Tuning a minibinder against a Fibrobacter DUF3990 protein

The starting design was a 64-residue minibinder that laid two helices and a short C-terminal tail against its target, a DUF3990 domain-containing protein from Fibrobacter.

Target sequence: MILYHGSNCEIDKIDLSKCKPFKDFGQSFYLTTILHQAQEMANKVADRFGGSPVVNVYEFDFEKAQGLHIKEFPSADKEWAEFVMANRSRANEHPADAYDLIIGPVANDDIATLFRTFSMGIIAIDDLVKGLKYRKLSNQYAFRTVDAISLLQRRGTV

Starting binder: QKQAEEDDKAFVAEAEAILKIATKKADSDKSLSEEEKKRKKNSAYVAFETYLKDYAEDQAEGPW

Here is the predicted structure of the unmutated complex.
């Protein structure tokens, strides 16, 4: 399957130590099946850090992933929201989960606003979850370990 | 760069607006004692300050 990564540079060798901590699924190399989503990310990264937008293209052999610990979130539900908020928290040292690869929806800007309204006490958890049901879903494949990264093969840029 | 500056301003403005709403909600809630109102407003302010700090640190981290 084809996965995309939006950046400000070409990434031939993936280095997990360079990946941002405190993202939706923690410190990971984040890929998507949605080209437009990766293009938007590339524009954002280039605007913030300089350079030009670059979409890196990888092939992923999901059949070879049978030995990995994989977590899939089929929707932006309560379990997903609690997991994402916990990973985004700088206040907590997270116990390592055992997942090599996490797949699920992306917390876009609208969802991040809902998280802030919940955290500041405007809405309750049930209201947050209800608000998530009306959002268009995107996807992210968070490659969290060297074992998971080893299943990616670079195919160039678009 | 100009877009990044605009994004930063929008984030701060939104966080400030949300804090204002949370503060007004606590103050207007007749079911709360004055001490309960104070605790809710303090909790909202702490969350607001945390969001500003975390945002600044996220923007200082690298592009990966």
């Amino acid at each position: 399957m084809i996965l995309y990564h939006g950046s400000n540079c070409e990434i031939d060798k993936i280095d997990l130590s360079k990946c941002k901590p405190f993202k939706d699924f923690g410190q990971s190399f984040y890929l998507t099946t949605i080209l437009h989503q990766a293009q938007e990310m590339a524009n954002k990264v280039a605007d913030r850090f300089g350079g030009s937008p670059v979409v890196n293209v990888y092939e992923f052999d999901f059949e070879k992933a049978q030995g990995l610990h994989i977590k899939e979130f089929p929707s932006a539900d309560k379990e997903w929201a609690e997991f994402v908020m916990a990973n985004r928290s700088r206040a907590n040292e997270h116990p390592a989960d055992a997942y090599d690869l996490i797949i699920g929806p992306v917390a876009n800007d609208d969802i991040a606003t809902l998280f802030r309204t919940f955290s500041m006490g405007i809405i309750a958890i049930d209201d947050l979850v209800k608000g998530l049901k009306y959002r268009k879903l995107s996807n992210q494949y968070a490659f969290r370990t060297v074992d998971a990264i080893s299943l990616l093969q670079r195919r160039g840029t678009v | 760069q100009k877009q990044a500056e605009e994004d930063d301003k929008a984030f701060v403005a939104e966080a400030e607006a949300i804090l204002k709403i949370a503060t007004k909600k606590a103050d207007s809630d007749k079911s709360l004692s004055e001490e309960e109102k104070k605790r809710k407003k303090n909790s909202a302010y702490v969350a607001f300050e945390t969001y500003l700090k975390d945002y600044a640190e996220d923007q200082a981290e690298g592009p990966w």

The binder's N-terminal end sat beside target Asp47 and Arg48, and the rest of helix 1 ran along the target stretch from Thr113 to Ile122. Helix 2 passed over target Ser119 and Met120, then presented several acidic side chains to target Arg90. In the tail, Pro63 rested on target Phe49, and Trp64 lay among target Ile11, Ile14, Asp15, Lys18 and Cys19.

Nothing here was measured: the structures were predicted, and each outcome came from comparing computed assessments of their interfaces. Every round was judged against the template, meaning the best design up to that point, and all swaps were in the binder.

1. The double swap p.Pro63Met/p.Trp64Glu greatly reduced predicted binding. The variant could not be placed reliably, so its contacts were unknown. It gave up a rigid proline against target Phe49 and put a carboxylate where a large aromatic ring had met target Ile11 and Ile14. Either change could have unsettled the tail.

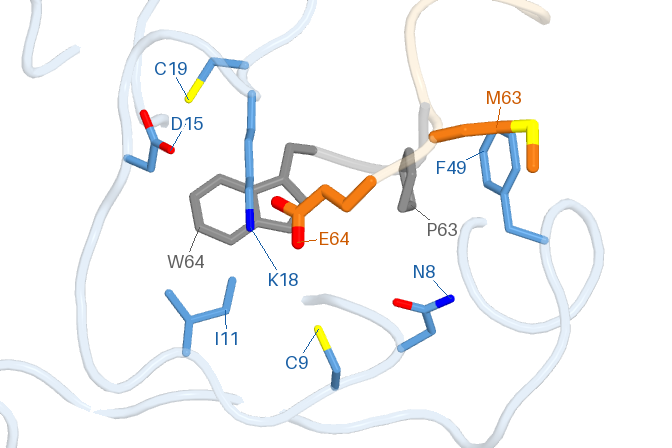
The p.Pro63Met/p.Trp64Glu variant overlaid on the template's pose, with old side chains gray, new ones orange and target residues, including Ile11, Lys18 and Phe49, blue. Dashes in these pictures mark polar contacts in a single prediction; the text counts only contacts that most of the models share.

2. With p.Gln59Tyr, predicted binding was reduced. Binder Gln59 had both leaned on and hydrogen-bonded to target Arg48. No trustworthy pose emerged for the variant, but a bulky, stiff ring probably could not reproduce the geometry of that flexible amide.

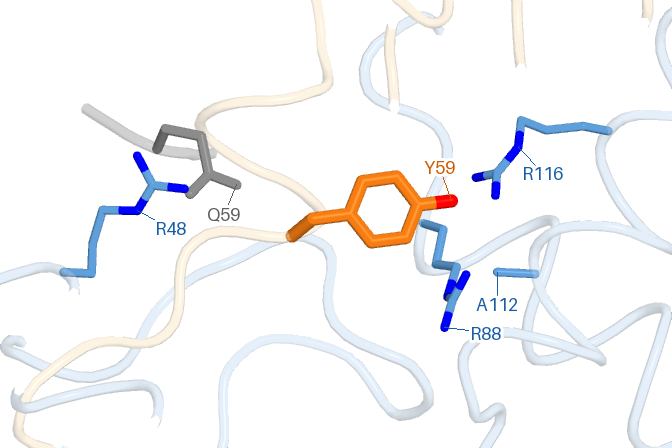
The p.Gln59Tyr variant overlaid on the template's pose, near target Arg48, Arg88 and Arg116.

3. Combining p.Glu14Tyr/p.Trp64Asn reduced predicted binding sharply. Binder Glu14 had made a hydrogen bond to target Thr113 and a salt bridge to target Arg116. Tyrosine removed its charge, while asparagine removed much of the tail's hydrophobic surface. The binding arrangement became uncertain, and the two costs could not be separated.

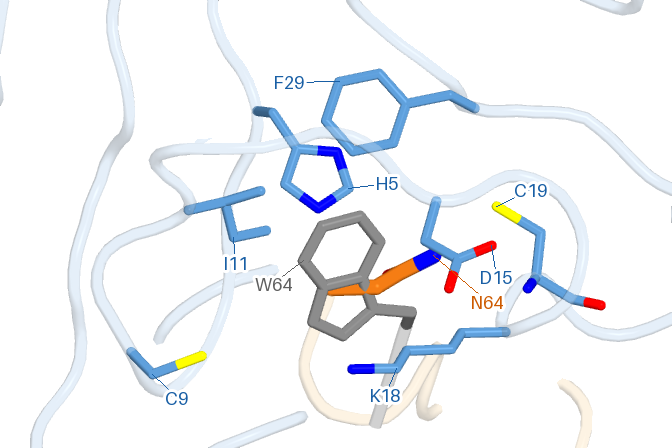
The p.Trp64Asn swap among target residues including Ile11, Lys18, Cys19 and Phe29.

4. After p.Phe11Gln, predicted binding was essentially unchanged. The phenyl ring had lain against target Arg116, which glutamine only grazed. Among other shifts, binder Tyr51 moved its hydrogen bond from target Ser119 to Arg116, which may have compensated. The template kept Phe11.

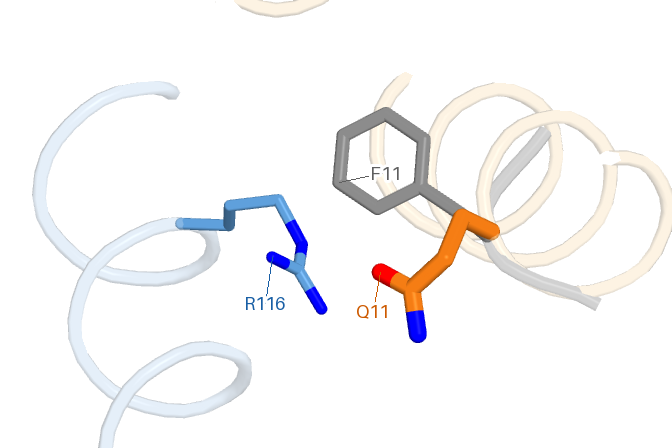
The p.Phe11Gln swap beside target Arg116.

5. On its own, p.Trp64Val reduced predicted binding. The complex was too uncertain to yield contacts, but this round isolated the tryptophan's contribution. Valine is hydrophobic too, so greasiness alone seemed insufficient: spanning the target site from Ile11 to Cys19 probably took the breadth of an indole ring.

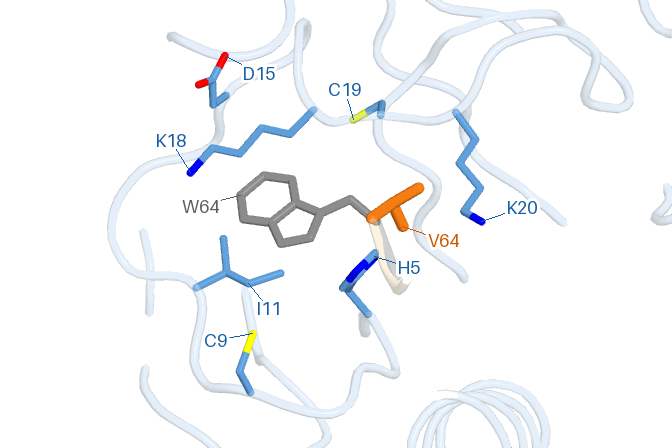
The p.Trp64Val swap with nearby target residues, including Ile11, Asp15, Lys18 and Cys19.

6. The conservative p.Asp54Glu left predicted binding about the same and was not kept. Binder Glu54 still lay against target Arg90, but a backbone hydrogen bond replaced the salt bridge, and binder Glu61 lost its own bridge to that arginine. The remaining acids may have provided enough charge pairing.

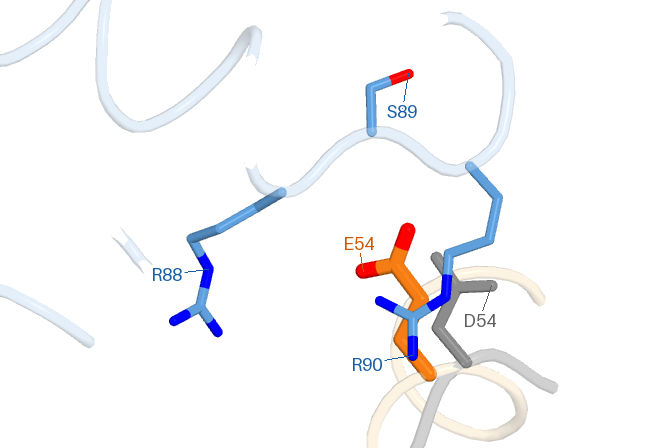
The p.Asp54Glu swap next to target Arg88, Ser89 and Arg90.

7. Predicted binding was effectively unchanged by p.Asp8Glu/p.Tyr51Glu. Binder position 8 lost its salbridge-forming contact with target Arg48, and binder Ala4 lost its hold on target Asp47 and Arg48. Meanwhile, position 51 exchanged its contacts with target Ser119 for a salt bridge to target Arg116. Gain and loss may have cancelled, and neither swap was retained.

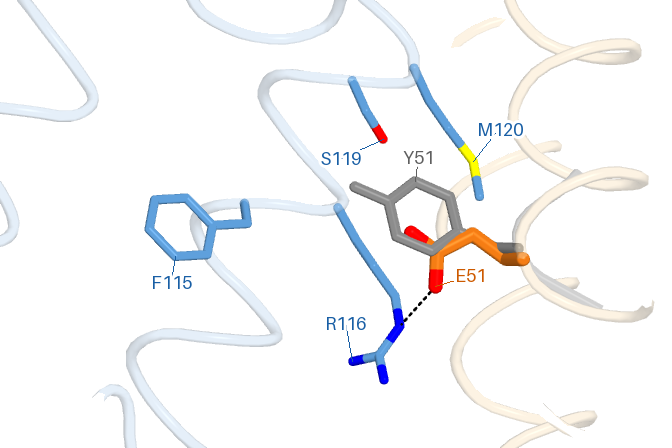
The p.Tyr51Glu swap facing target Phe115, Arg116, Ser119 and Met120.

8. The pair p.Gln1Phe/p.Asp8Gly reduced predicted binding. In the template, Gln1 had made backbone hydrogen bonds with target Asp47, and Asp8 had paired with target Arg48. The variant had no dependable placement. Glycine may have loosened helix 1, or phenylalanine may have suited this polar patch poorly.

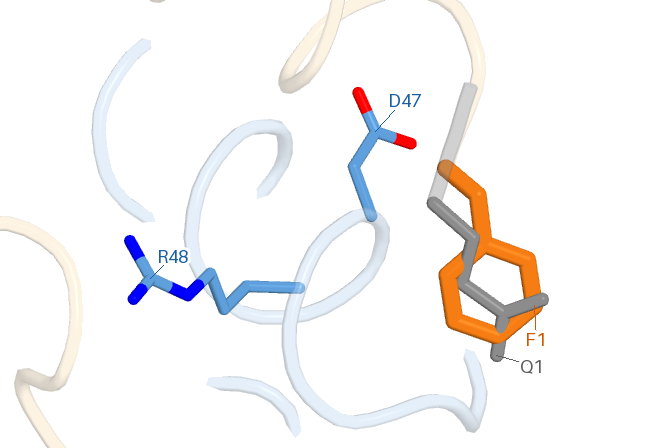
The p.Gln1Phe swap near target Asp47 and Arg48.

9. Trying p.Phe48Tyr made no appreciable difference to predicted binding. Both rings rested on target Met120, and the added hydroxyl found no target partner. The starting design remained the template.

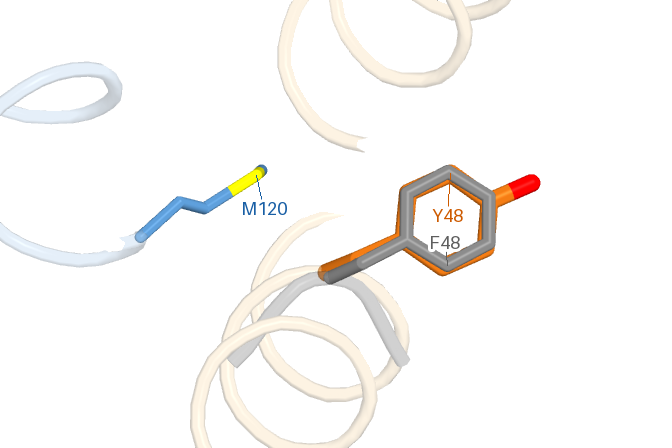
The p.Phe48Tyr swap alongside target Met120.

10. Predicted binding was reduced by p.Lys2Tyr. Binder Lys2 had only brushed target Asp47, and the variant's position was unresolved, so the contacts did not explain the loss.

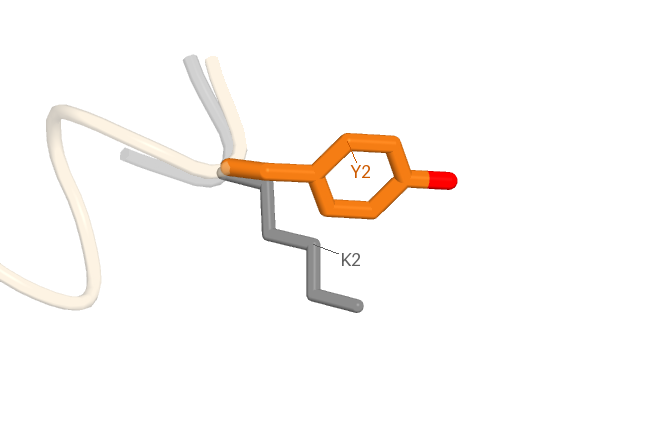
The p.Lys2Tyr variant overlaid on the template's pose, with no target residue close enough to draw.

11. Together, p.Gln1Gly/p.Tyr51His improved predicted binding. Binder Gly1 kept the main-chain hydrogen bond with target Asp47, which required no side chain. Binder His51 preserved the contact with target Arg116 and the hydrogen bond to Ser119, and now also lay against Met120. The smaller polar ring may have fitted better, although neither swap was tested alone. Both entered the template.

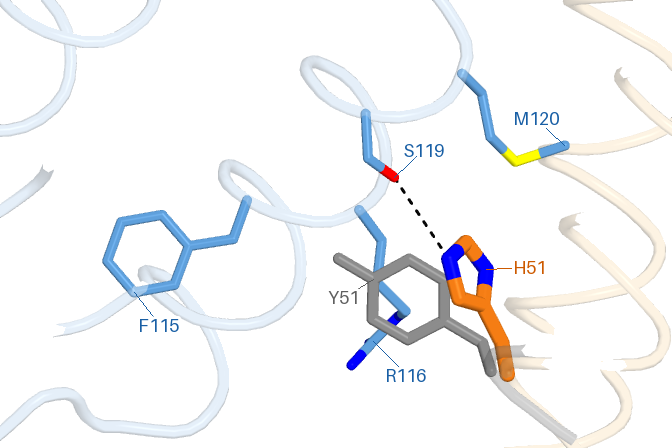
The p.Tyr51His swap facing target Phe115, Arg116, Ser119 and Met120.

12. With p.Phe48Tyr/p.Glu61Ser, predicted binding was improved, and both swaps were carried forward. Binder position 48 only skimmed target Met120 before and after. Binder Ser61 stayed against target Lys20 but gave up the contact with Pro21 and the salt bridge to Arg90, while binder Lys25 went from hydrogen bonding with target Ile122 to resting against it. The contacts offered no clear reason for the gain. Round 9 pointed toward the serine as the cause, but it had used a different template.

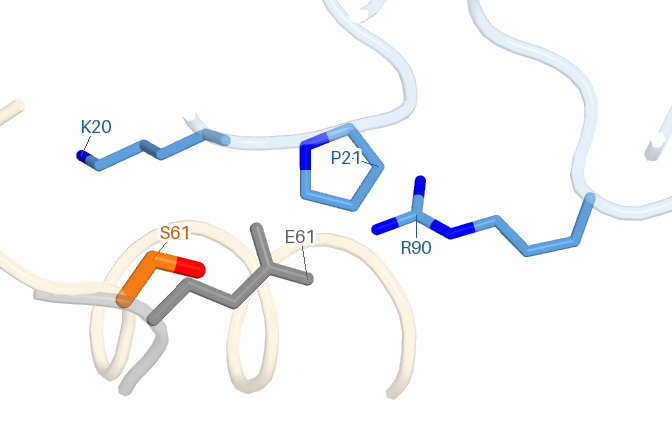
The p.Glu61Ser swap near target Lys20, Pro21 and Arg90.

13. Shortening a side chain with p.Leu19Ala reduced predicted binding. In this template, binder Leu19 sat against target Met120, which alanine could scarcely reach. Binder Lys25 also left target Ile122 for a hydrogen bond to the backbone of target Gly121. Thinner hydrophobic cover over the methionine was the likely cost.

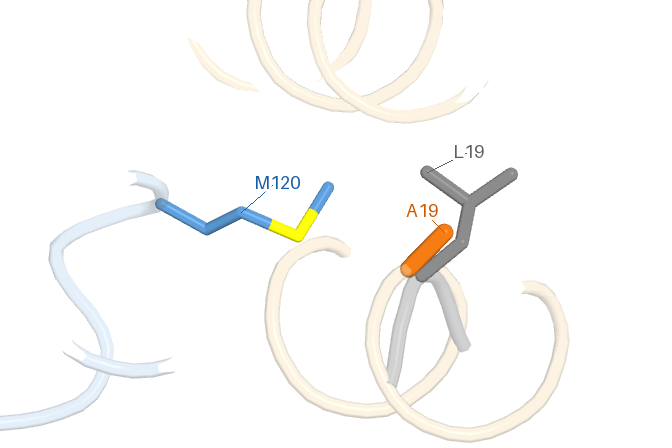
The p.Leu19Ala swap beside target Met120.

14. Lengthening one with p.Asp58Glu also reduced predicted binding. Binder Asp58 had formed a salt bridge with target Arg90, whereas glutamate made only glancing contact. A new backbone hydrogen bond from binder Ala4 to target Arg48 evidently did not compensate. Since the charge was identical, the extra methylene probably misplaced the carboxylate.

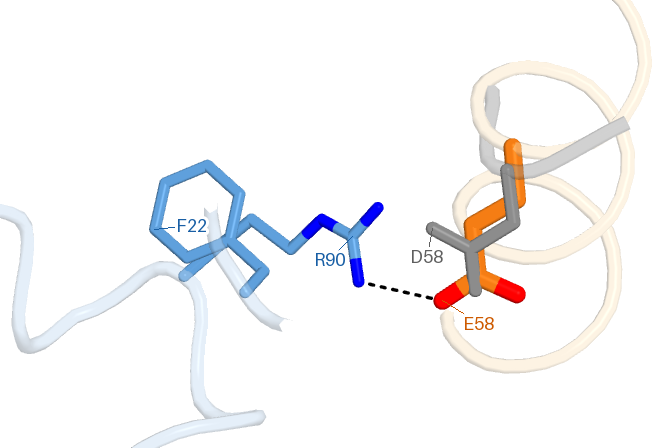
The p.Asp58Glu swap with target Phe22 and Arg90.

15. The combination p.Ile18Tyr/p.Ala44Tyr brought a large reduction in predicted binding. Binder Ile18 had nestled against target Thr117 and Met120, with binder Ala44 at the fringe of that methionine. No reliable complex was obtained. Two large rings may have overcrowded the patch, though either could have been responsible alone.

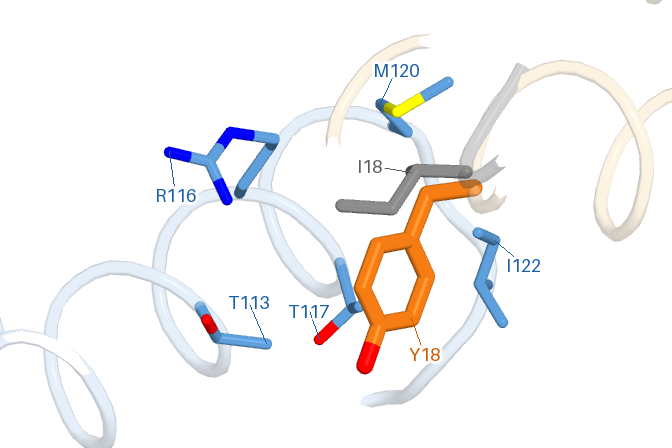
The p.Ile18Tyr swap opposite target Thr113, Arg116, Thr117, Met120 and Ile122.

16. Following p.Ala4Ser/p.Ser61Glu, predicted binding stayed roughly level. Binder Ser4 added hydrogen bonds to target Asp47 and Arg48, and the restored Glu61 regained target Pro21 and the Arg90 salt bridge. Exposed polar contacts compete with water, which may be why these earned nothing overall, or the swaps may have offset each other. The template stayed as it was.

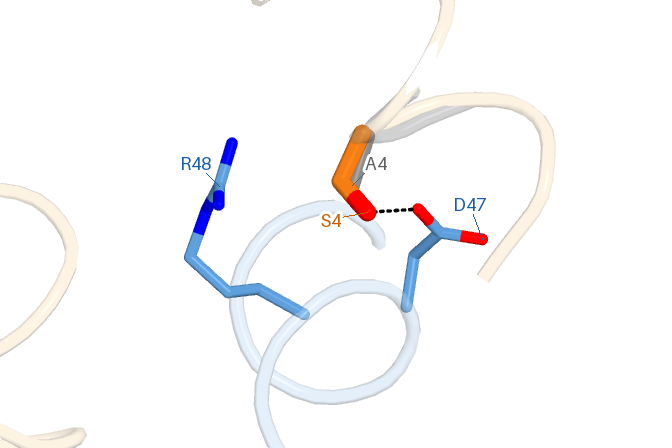
The p.Ala4Ser swap next to target Asp47 and Arg48.

17. The single swap p.Ile18Leu greatly improved predicted binding and joined the template. Isoleucine had contacted target Thr117 and Met120, whereas leucine lay against Met120 and Ile122, a more hydrophobic pair. Leucine is the same size but branches farther from the backbone and is more comfortable in a helix, so both fit and helix stability may have contributed.

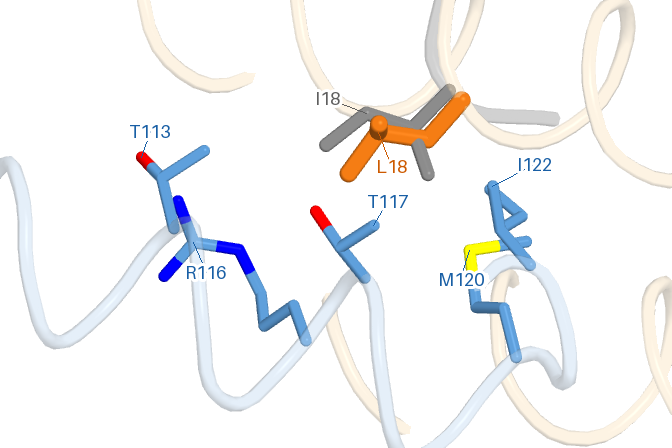
The p.Ile18Leu swap opposite target Thr113, Arg116, Thr117, Met120 and Ile122.

18. Predicted binding was strongly reduced by p.Glu14Met/p.His51Gln. Both original residues had touched target Arg116, with binder Glu14 supplying a salt bridge, and they had hydrogen-bonded to target Thr113 and Ser119, respectively. The variant could not be positioned with confidence. Losing the acid was a plausible cause, as in round 3, but each time a second swap was present.

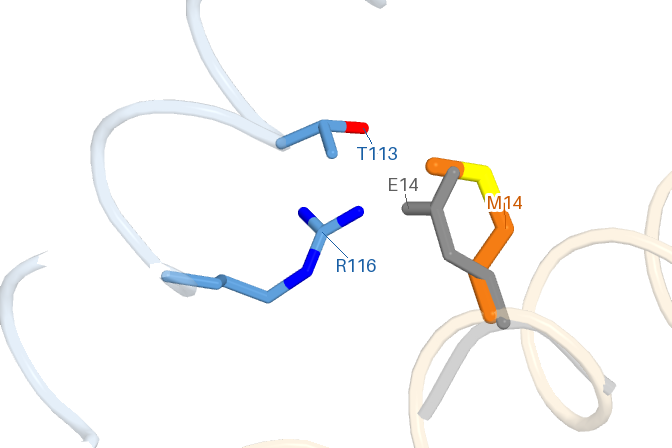
The p.Glu14Met swap overlaid on the template's pose, near target Thr113 and Arg116.

The best design overall came from round 17 and carried p.Gln1Gly/p.Ile18Leu/p.Phe48Tyr/p.Tyr51His/p.Glu61Ser. Its interface was modelled with confidence, and its predicted binding was greatly improved over the start.

Final binder: GKQAEEDDKAFVAEAEALLKIATKKADSDKSLSEEEKKRKKNSAYVAYETHLKDYAEDQASGPW

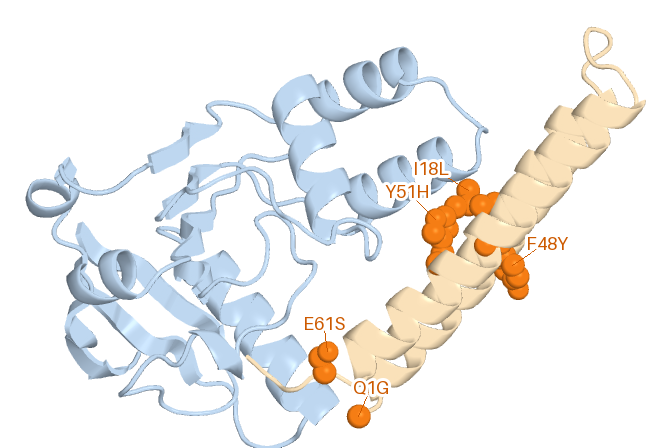
The whole final complex, with the target pale blue, the binder pale orange and side chains that differ from the start as orange spheres.

Against this target, the predictions favored closely fitted aliphatic side chains over target Met120 and Ile122, supplied by binder Leu18, Leu19, Ile21 and Ala22. Leucine clearly outdid isoleucine at position 18 and alanine at 19. At the tail they favored a broad aromatic, Trp64, in the site formed by target Ile11, Ile14, Lys18 and their neighbors.

The preferred polar contacts centered on three target arginines. Arg116 was met by binder Glu14 and His51, an acid and a compact polar ring, though the evidence for both came from paired swaps. Arg90 was met by an acidic cluster, with the short aspartate preferred at binder position 58, and Arg48 by binder Asp8 and the amide of Gln59. Binder positions 11, 48 and 54 tolerated the swaps tried, and position 61 needed no charge.

The predictions argued against shrinking binder Leu19 or Trp64, lengthening Asp58, or placing tyrosine at position 2 or 59. More tentatively, they disfavored removing the acid at 14, combining Phe1 with Gly8, or putting bulky rings at both 18 and 44. Overall, they rewarded side-chain shape and reach more than additional polar contacts.